Scientist: What surface does this nanobody cover on its target, a PAS fold-containing protein from Cytophagales?

The target sequence is: MEVNAQQQLLKLLPLFHRSPVAMARVDAQGFIHQLNPKAVQLMMPMVAHLGLSGDNLLDTLTGFLPSVGRAVTNFKPEFGMIIEQEPYRIRLMIDSTLIERQFSLTVEKISSDSLLIFFEDLTDLLTKVNLLHQRS

The starting nanobody, numbered sequentially rather than by an antibody scheme, is: QVQLVESGGGMVQPGGSLRLSCAASGFTFSDEDMSWVRRAPGKGPEWVSYIFAIEGTKIYADSVKGRFTISRDNAKNTLYLQMNSLKPEDTALYYCARFANEGDRIRMYWGQGTQVTVSS

In silico complex, binder last:
Amino acid sequence: MEVNAQQQLLKLLPLFHRSPVAMARVDAQGFIHQLNPKAVQLMMPMVAHLGLSGDNLLDTLTGFLPSVGRAVTNFKPEFGMIIEQEPYRIRLMIDSTLIERQFSLTVEKISSDSLLIFFEDLTDLLTKVNLLHQRS
Amino acid sequence: QVQLVESGGGMVQPGGSLRLSCAASGFTFSDEDMSWVRRAPGKGPEWVSYIFAIEGTKIYADSVKGRFTISRDNAKNTLYLQMNSLKPEDTALYYCARFANEGDRIRMYWGQGTQVTVSS
């Protein structure tokens, strides 16, 4: 790696690592190539719930959201937006308690073998918006 | 030949401290992100903490933030978890996990775990 490339990588790492948006790059089969801290934080409870290995993000997302798996499989162009900031609900049953989270999901195909996945947990924001509309 | 061996678990009273270790062998430890995961009795796994290899960024689950500290010693191929202000709800089997770089993919591997019991 050239010295200039290493310096540019060090400048980009804080942007990727401190982003409040979960960001991942996966291959065409859904195996993770890159994953930022927010993506780890949001993904790990879903992986645990499904009993999956945790190295395939599409399998994890499809386990909760089968429509995501179908959208990726049915997308024929070589690149483009497959899912653009669509809201999804994920329900987890832990010890007989239903836990529901709401996500905004974006999936973009950037080459024949690479997808970018962005997701945001909107649950707290949406709760605050609902409370503001219900005031007195 | 790849091994992750956790140690340092045990019984402790609430408010106490423990330091967990994970001895790694069979891979280039300094190149890989590492994590701690725990499984409480009757519950599914819960992610605890994660440390990135390149920048050393440390992240924590909300339930342990401010009480637990993840660290690594690349010279000793060892991952640590310092656990302070322990609570009964921290009782669990604690696993060391590696996020291995295998070609262009990341693969996740787990150790066998070390038991932590916090009882009053």

Colleague: It covers two adjoining patches. The binder's CDR2 lies against helical target residues L13, H17, P37 and V40, while CDR3 runs along target F31 to H33 and reaches the loop around G54. Every structure and binding effect here is inferred by computation, not observed. The starting design is our first reference.

Scientist: Is binder substitution R105→H predicted to strengthen or weaken binding?

Colleague: To weaken it. In CDR3, arginine forms a salt bridge with target D27, hydrogen-bonds to Q29 and rests against F31. The shorter, mostly neutral histidine keeps F31 but loses Q29 and only hydrogen-bonds to D27.

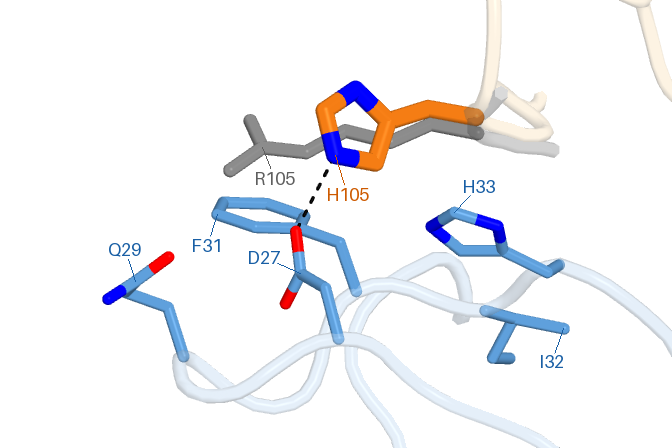
R105→H near target D27, Q29, F31, I32 and H33, with the old side chain gray, the new one orange and target residues blue. These views use one predicted model apiece and draw its polar contacts as dashes; some don't hold up in repeat predictions, and the text doesn't count them.

Scientist: R107→F: good idea or bad idea for binding?

Colleague: Bad idea; predicted binding drops. This CDR3 arginine lies against target F31 and pairs with D55. Phenylalanine only grazes D55, with no charge to complement it.

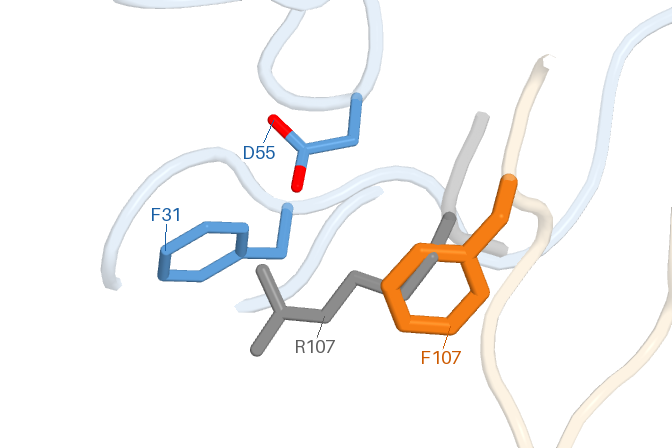
R107→F beside target F31 and D55.

Scientist: What does I106→L/M108→T do to affinity?

Colleague: It reduces predicted affinity. Leucine keeps CDR3's backbone hydrogen bond with target I32 but loses packing against I32 and H33. Threonine trades contact with target G54 for hydrogen bonds to D55. Neither substitution can be blamed alone.

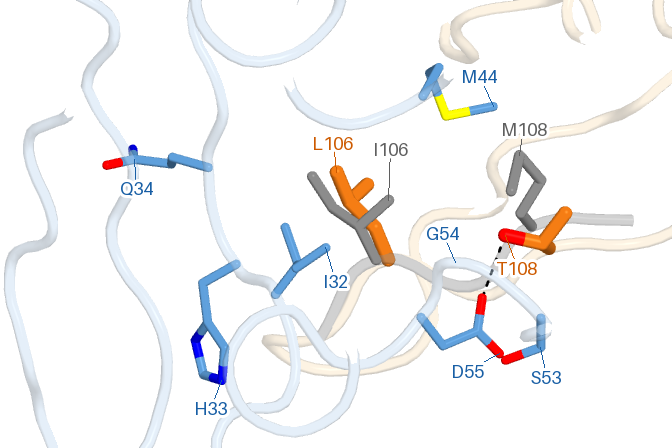
I106→L/M108→T with target I32, H33, G54 and D55.

Scientist: Would the R105→F mutant outcompete the reference?

Colleague: No, it is expected to lose. Phenylalanine leans on target H33, giving up arginine's contacts with D27, Q29 and F31. A nonpolar ring probably suits this partly acidic patch poorly.

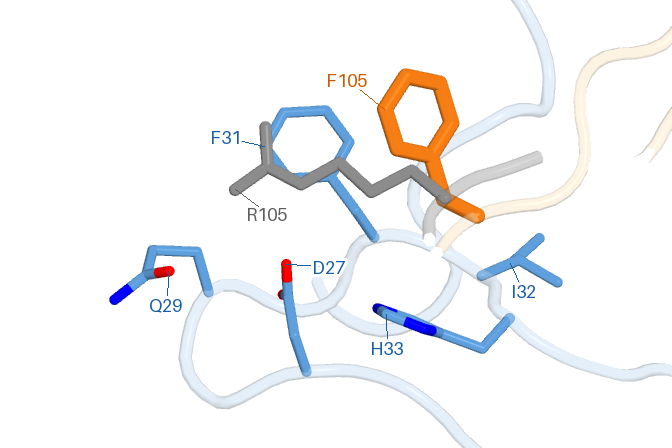
R105→F among target D27, Q29, F31 and H33.

Scientist: Does F52→Q strengthen or weaken binding?

Colleague: It is predicted to weaken it greatly. The CDR2 phenylalanine touches target H17, N36 and P37; glutamine retains only H17. The binder shifts, and its W47, Y50 and I54 lose packing, suggesting that the ring seats this whole face.

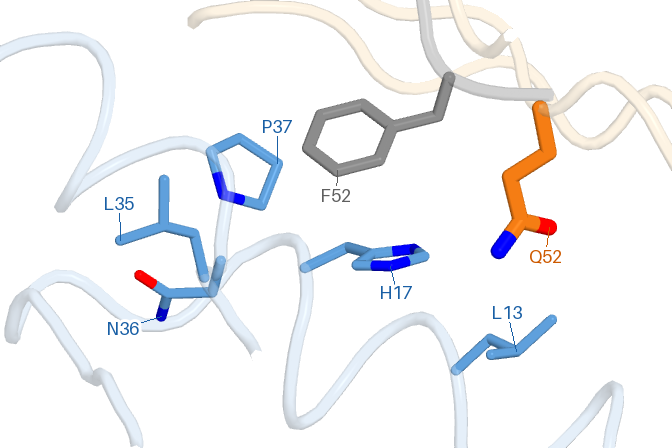
F52→Q near target H17, N36 and P37.

Scientist: Is Y50→I a good or bad idea?

Colleague: Bad; modelled binding falls. Both side chains meet target V40 from CDR2, although binder R105 loses its hydrogen bond to target Q29. The local contacts don't explain the drop.

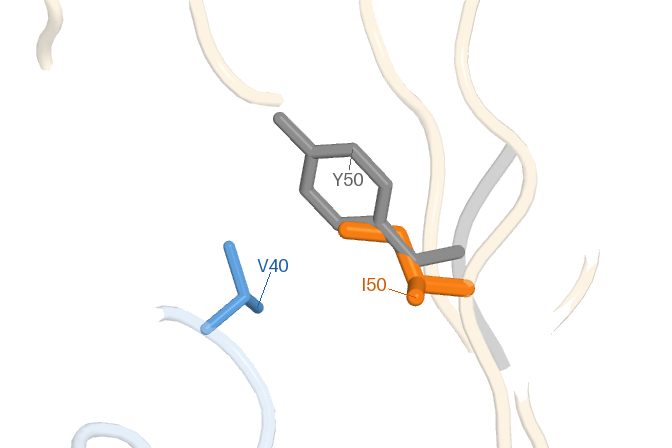
Y50→I beside target V40.

Scientist: How does T57→Q affect affinity?

Colleague: It lowers computed affinity. This CDR2 threonine hydrogen-bonds to target H17 and sits against P37. Glutamine merely brushes target P14 and R18, perhaps being too long for threonine's niche.

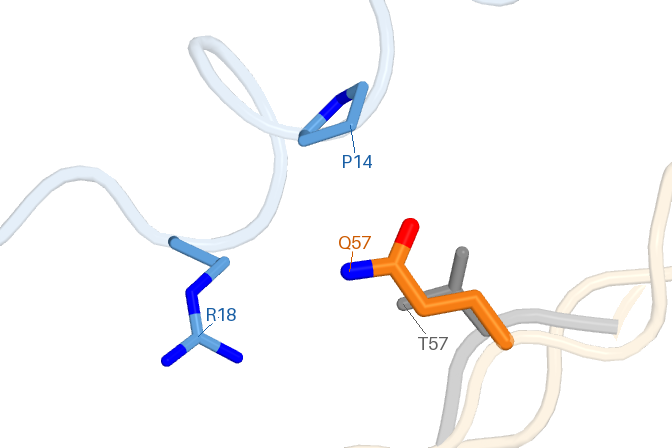
T57→Q near target P14 and R18, with the old binder laid onto the new pose.

Scientist: Would A100→G beat the reference?

Colleague: No, it is predicted to lose. Neither residue at this CDR3 position steadily touches the target, so contacts offer no explanation. Glycine might loosen the loop.

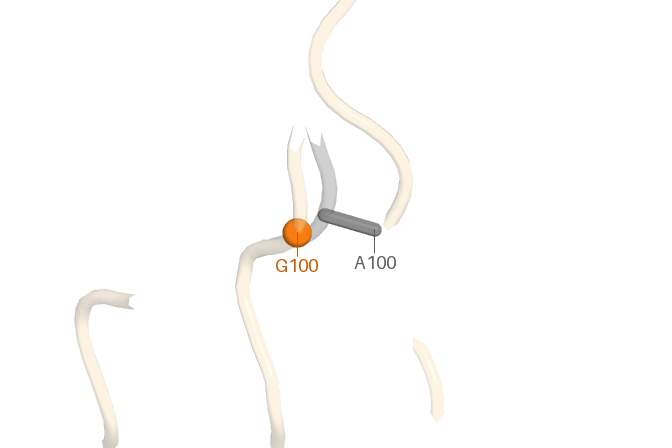
A100→G, with no target residue close enough to draw.

Scientist: Is binding stronger or weaker with R105→W?

Colleague: Far weaker, by prediction. Arginine reaches target D27, Q29 and F31, but the tryptophan mutant cannot be placed reliably, so its contacts are unknown. Its bulk may be hard to accommodate.

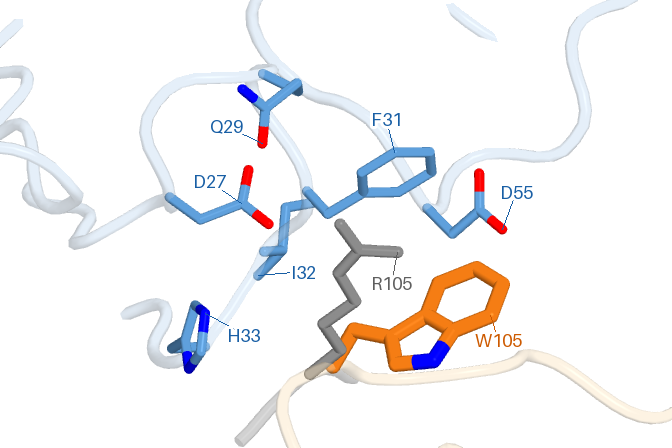
R105→W with target D27, Q29, F31, H33 and D55.

Scientist: M108→K: good or bad for binding?

Colleague: Bad; expected binding declines. Methionine rests on target G54, which lysine scarcely reaches, and binder R107 loses its salt bridge to target D55. A second positive charge may disturb that pairing.

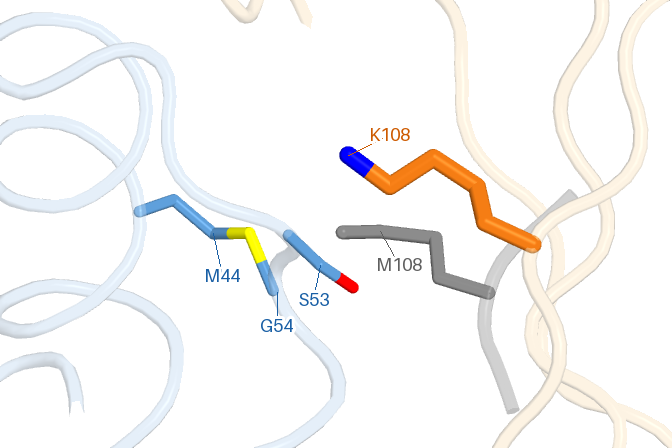
M108→K near target M44, S53 and G54.

Scientist: What happens to affinity with F52→V/R105→M?

Colleague: Predicted affinity falls. Valine keeps target H17 but loses N36 and P37. Methionine lies against target F31 and H33 without arginine's polar bonds. Either substitution could contribute.

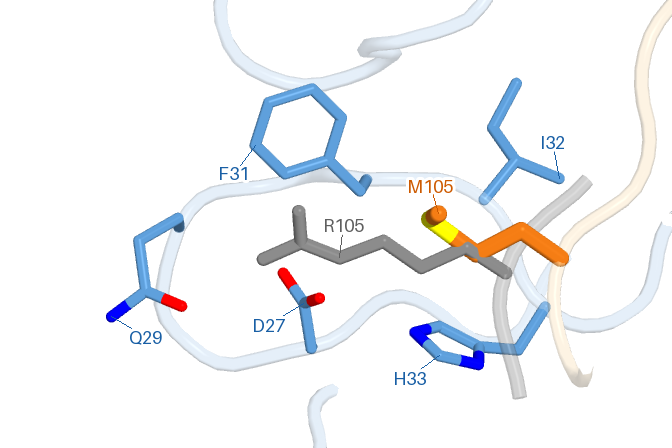
R105→M among target D27, Q29, F31 and H33.

Scientist: Would M108→N outcompete the reference?

Colleague: No, the predictions have it losing. Asparagine exchanges packing against target G54 for a hydrogen bond to the S53 backbone, while binder R105 loses its bond to target Q29. The new bond apparently isn't enough.

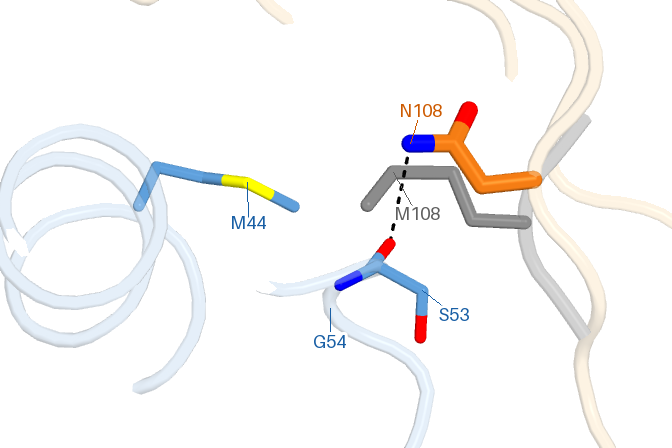
M108→N beside target M44, S53 and G54.

Scientist: Does D104→G/I106→L strengthen or weaken binding?

Colleague: It is predicted to strengthen it, and this mutant becomes the reference. Both CDR3 backbone hydrogen bonds to target H33 and I32 persist, although glycine loses packing against H33 and leucine against I32. Contacts don't explain the gain. Glycine may let the loop settle more comfortably, but this pair doesn't separate the two effects.

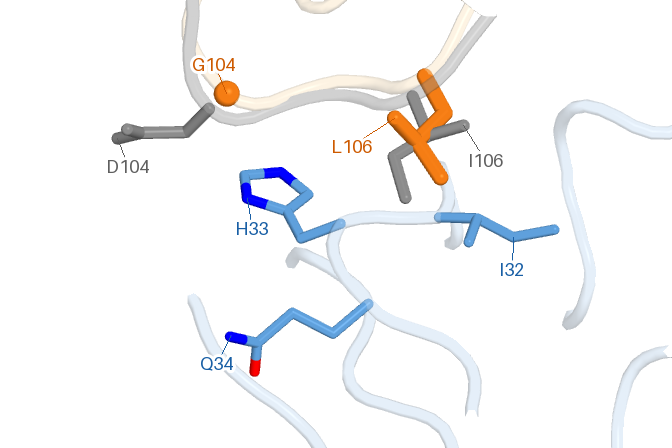
D104→G/I106→L along target I32, H33 and Q34.

Scientist: R105→K: good idea or bad?

Colleague: Good; predicted affinity rises, and lysine joins the reference. It keeps arginine's packing against target F31 and H33 while losing the bonds to D27 and Q29, so those appear dispensable here. Among other shifts, binder framework residue E46 gains target A48, and binder W47 gains target V40 and V47. A slimmer, flexible positive side chain may allow better seating.

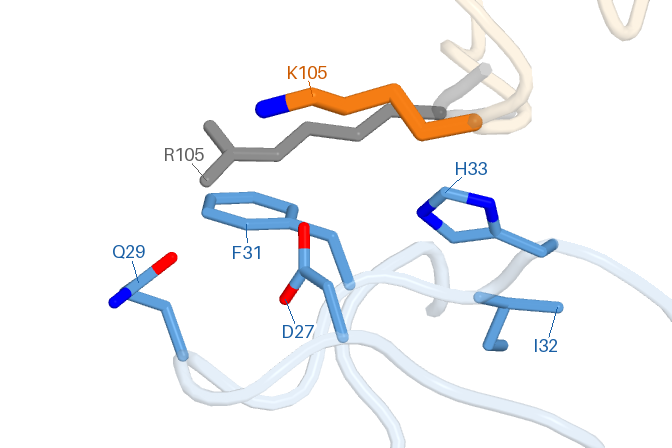
R105→K among target D27, Q29, F31 and H33.

Scientist: What does L106→V/M108→E do to affinity?

Colleague: It sharply reduces modelled affinity. Valine adds packing against target I32. Methionine only skims target S53 and D55 in this reference, whereas glutamate hydrogen-bonds to the G54 backbone. However, the recently gained framework contacts disappear. A negative charge near target D55 may be costly, though the substitutions aren't separated.

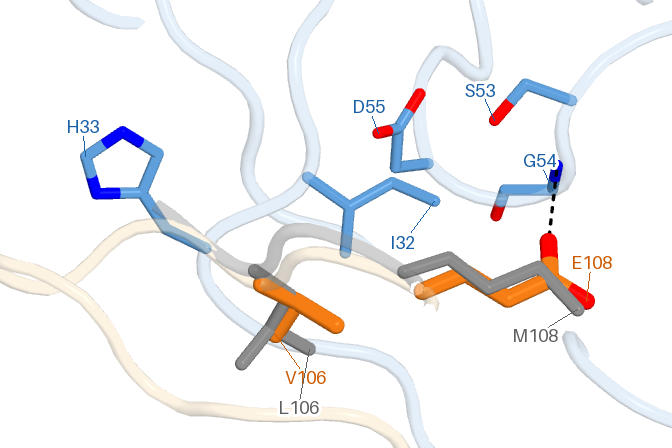
L106→V/M108→E with target I32, H33, S53, G54 and D55.

Scientist: Would I54→R/K105→Q win against the reference?

Colleague: No, it is expected to lose by a wide margin. In CDR2, isoleucine's hydrophobic contact with target L13 goes, and arginine finds no steady partner. Glutamine keeps target F31 and H33 and hydrogen-bonds to D27, but lacks lysine's charge. The same framework contacts vanish, and either substitution could be responsible.

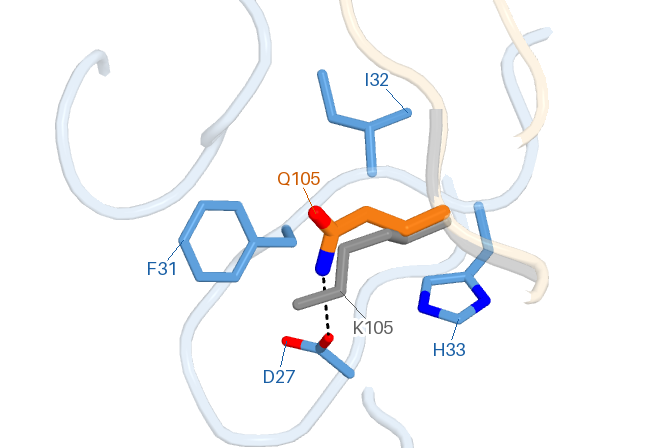
K105→Q near target D27, F31, I32 and H33.

Scientist: Is G104→D predicted to strengthen or weaken binding?

Colleague: To weaken it greatly. Aspartate keeps the backbone bond to target H33, adds further H33 contacts and forms a salt bridge with R25. Yet binder E46 loses target A48, and binder W47 loses target V40 and S53. This reversal isolates glycine's value, which may lie in a loop shape that keeps the framework close.

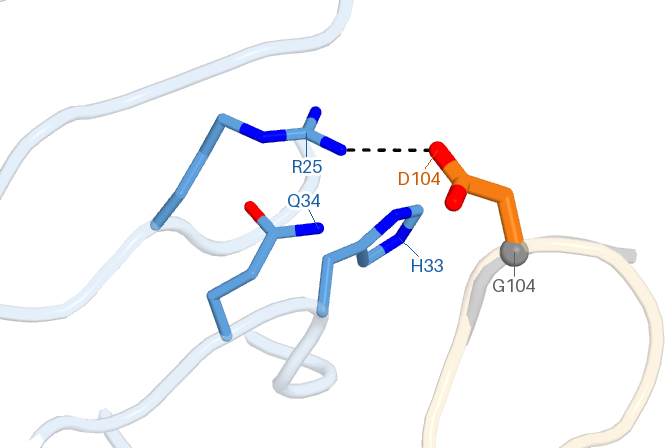
G104→D beside target R25, H33 and Q34.

Scientist: Is M108→Q a good or bad idea?

Colleague: Good; computed affinity rises, making this the reference. Glutamine replaces methionine's glancing contacts with a hydrogen bond to the target S53 backbone, while binder W47 loses its own. Asparagine also bonds there, so glutamine's extra reach or the changed neighboring residues may make the difference.

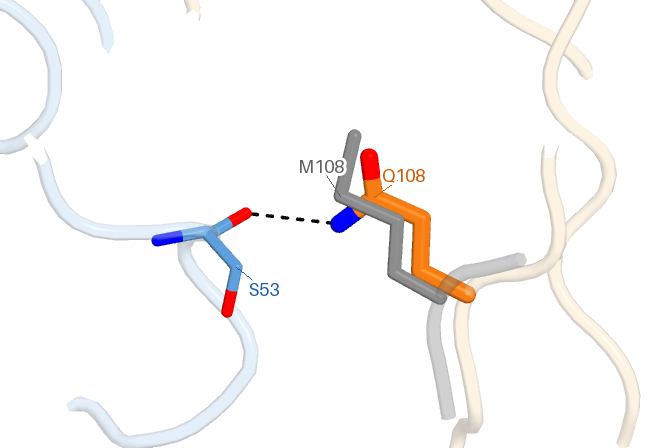
M108→Q beside target S53.

Scientist: Which design is best overall?

Colleague: The one carrying D104→G/R105→K/I106→L/M108→Q. It is predicted to bind far better than the start, with a confidently modelled interface.

Its sequence is: QVQLVESGGGMVQPGGSLRLSCAASGFTFSDEDMSWVRRAPGKGPEWVSYIFAIEGTKIYADSVKGRFTISRDNAKNTLYLQMNSLKPEDTALYYCARFANEGGKLRQYWGQGTQVTVSS

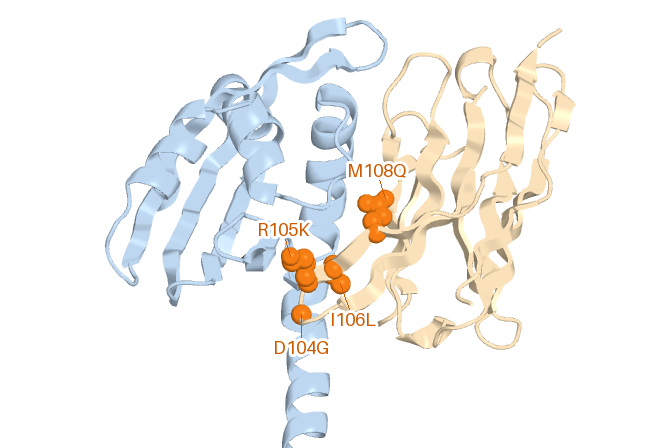
The final complex, with the target pale blue, the binder pale orange and side chains that differ from the start as orange spheres.

Scientist: What does this target want from a binder?

Colleague: Over the target's helices, the predictions favor a largely hydrophobic binder face: aromatic F52 and Y50, supported by W47, I54 and I59, with a compact threonine at 57.

In CDR3, they favor backbone hydrogen bonds to target I32 and H33, made by leucine at binder position 106 and glycine at 104, although leucine's own benefit is never isolated. Position 105 does best with a flexible, positive lysine against target F31 and H33, and 108 with a long, neutral glutamine reaching target S53. Alanine at 100 and arginine at 107 are preferred to the alternatives tried, though neither steadily contacts the target in the final model.

The predictions argue against rings at 105, aspartate at 104, losing the ring at 52 and probably a charge at 108. They also caution against judging a substitution by its new bonds alone, since those can come with lost contacts elsewhere on the interface.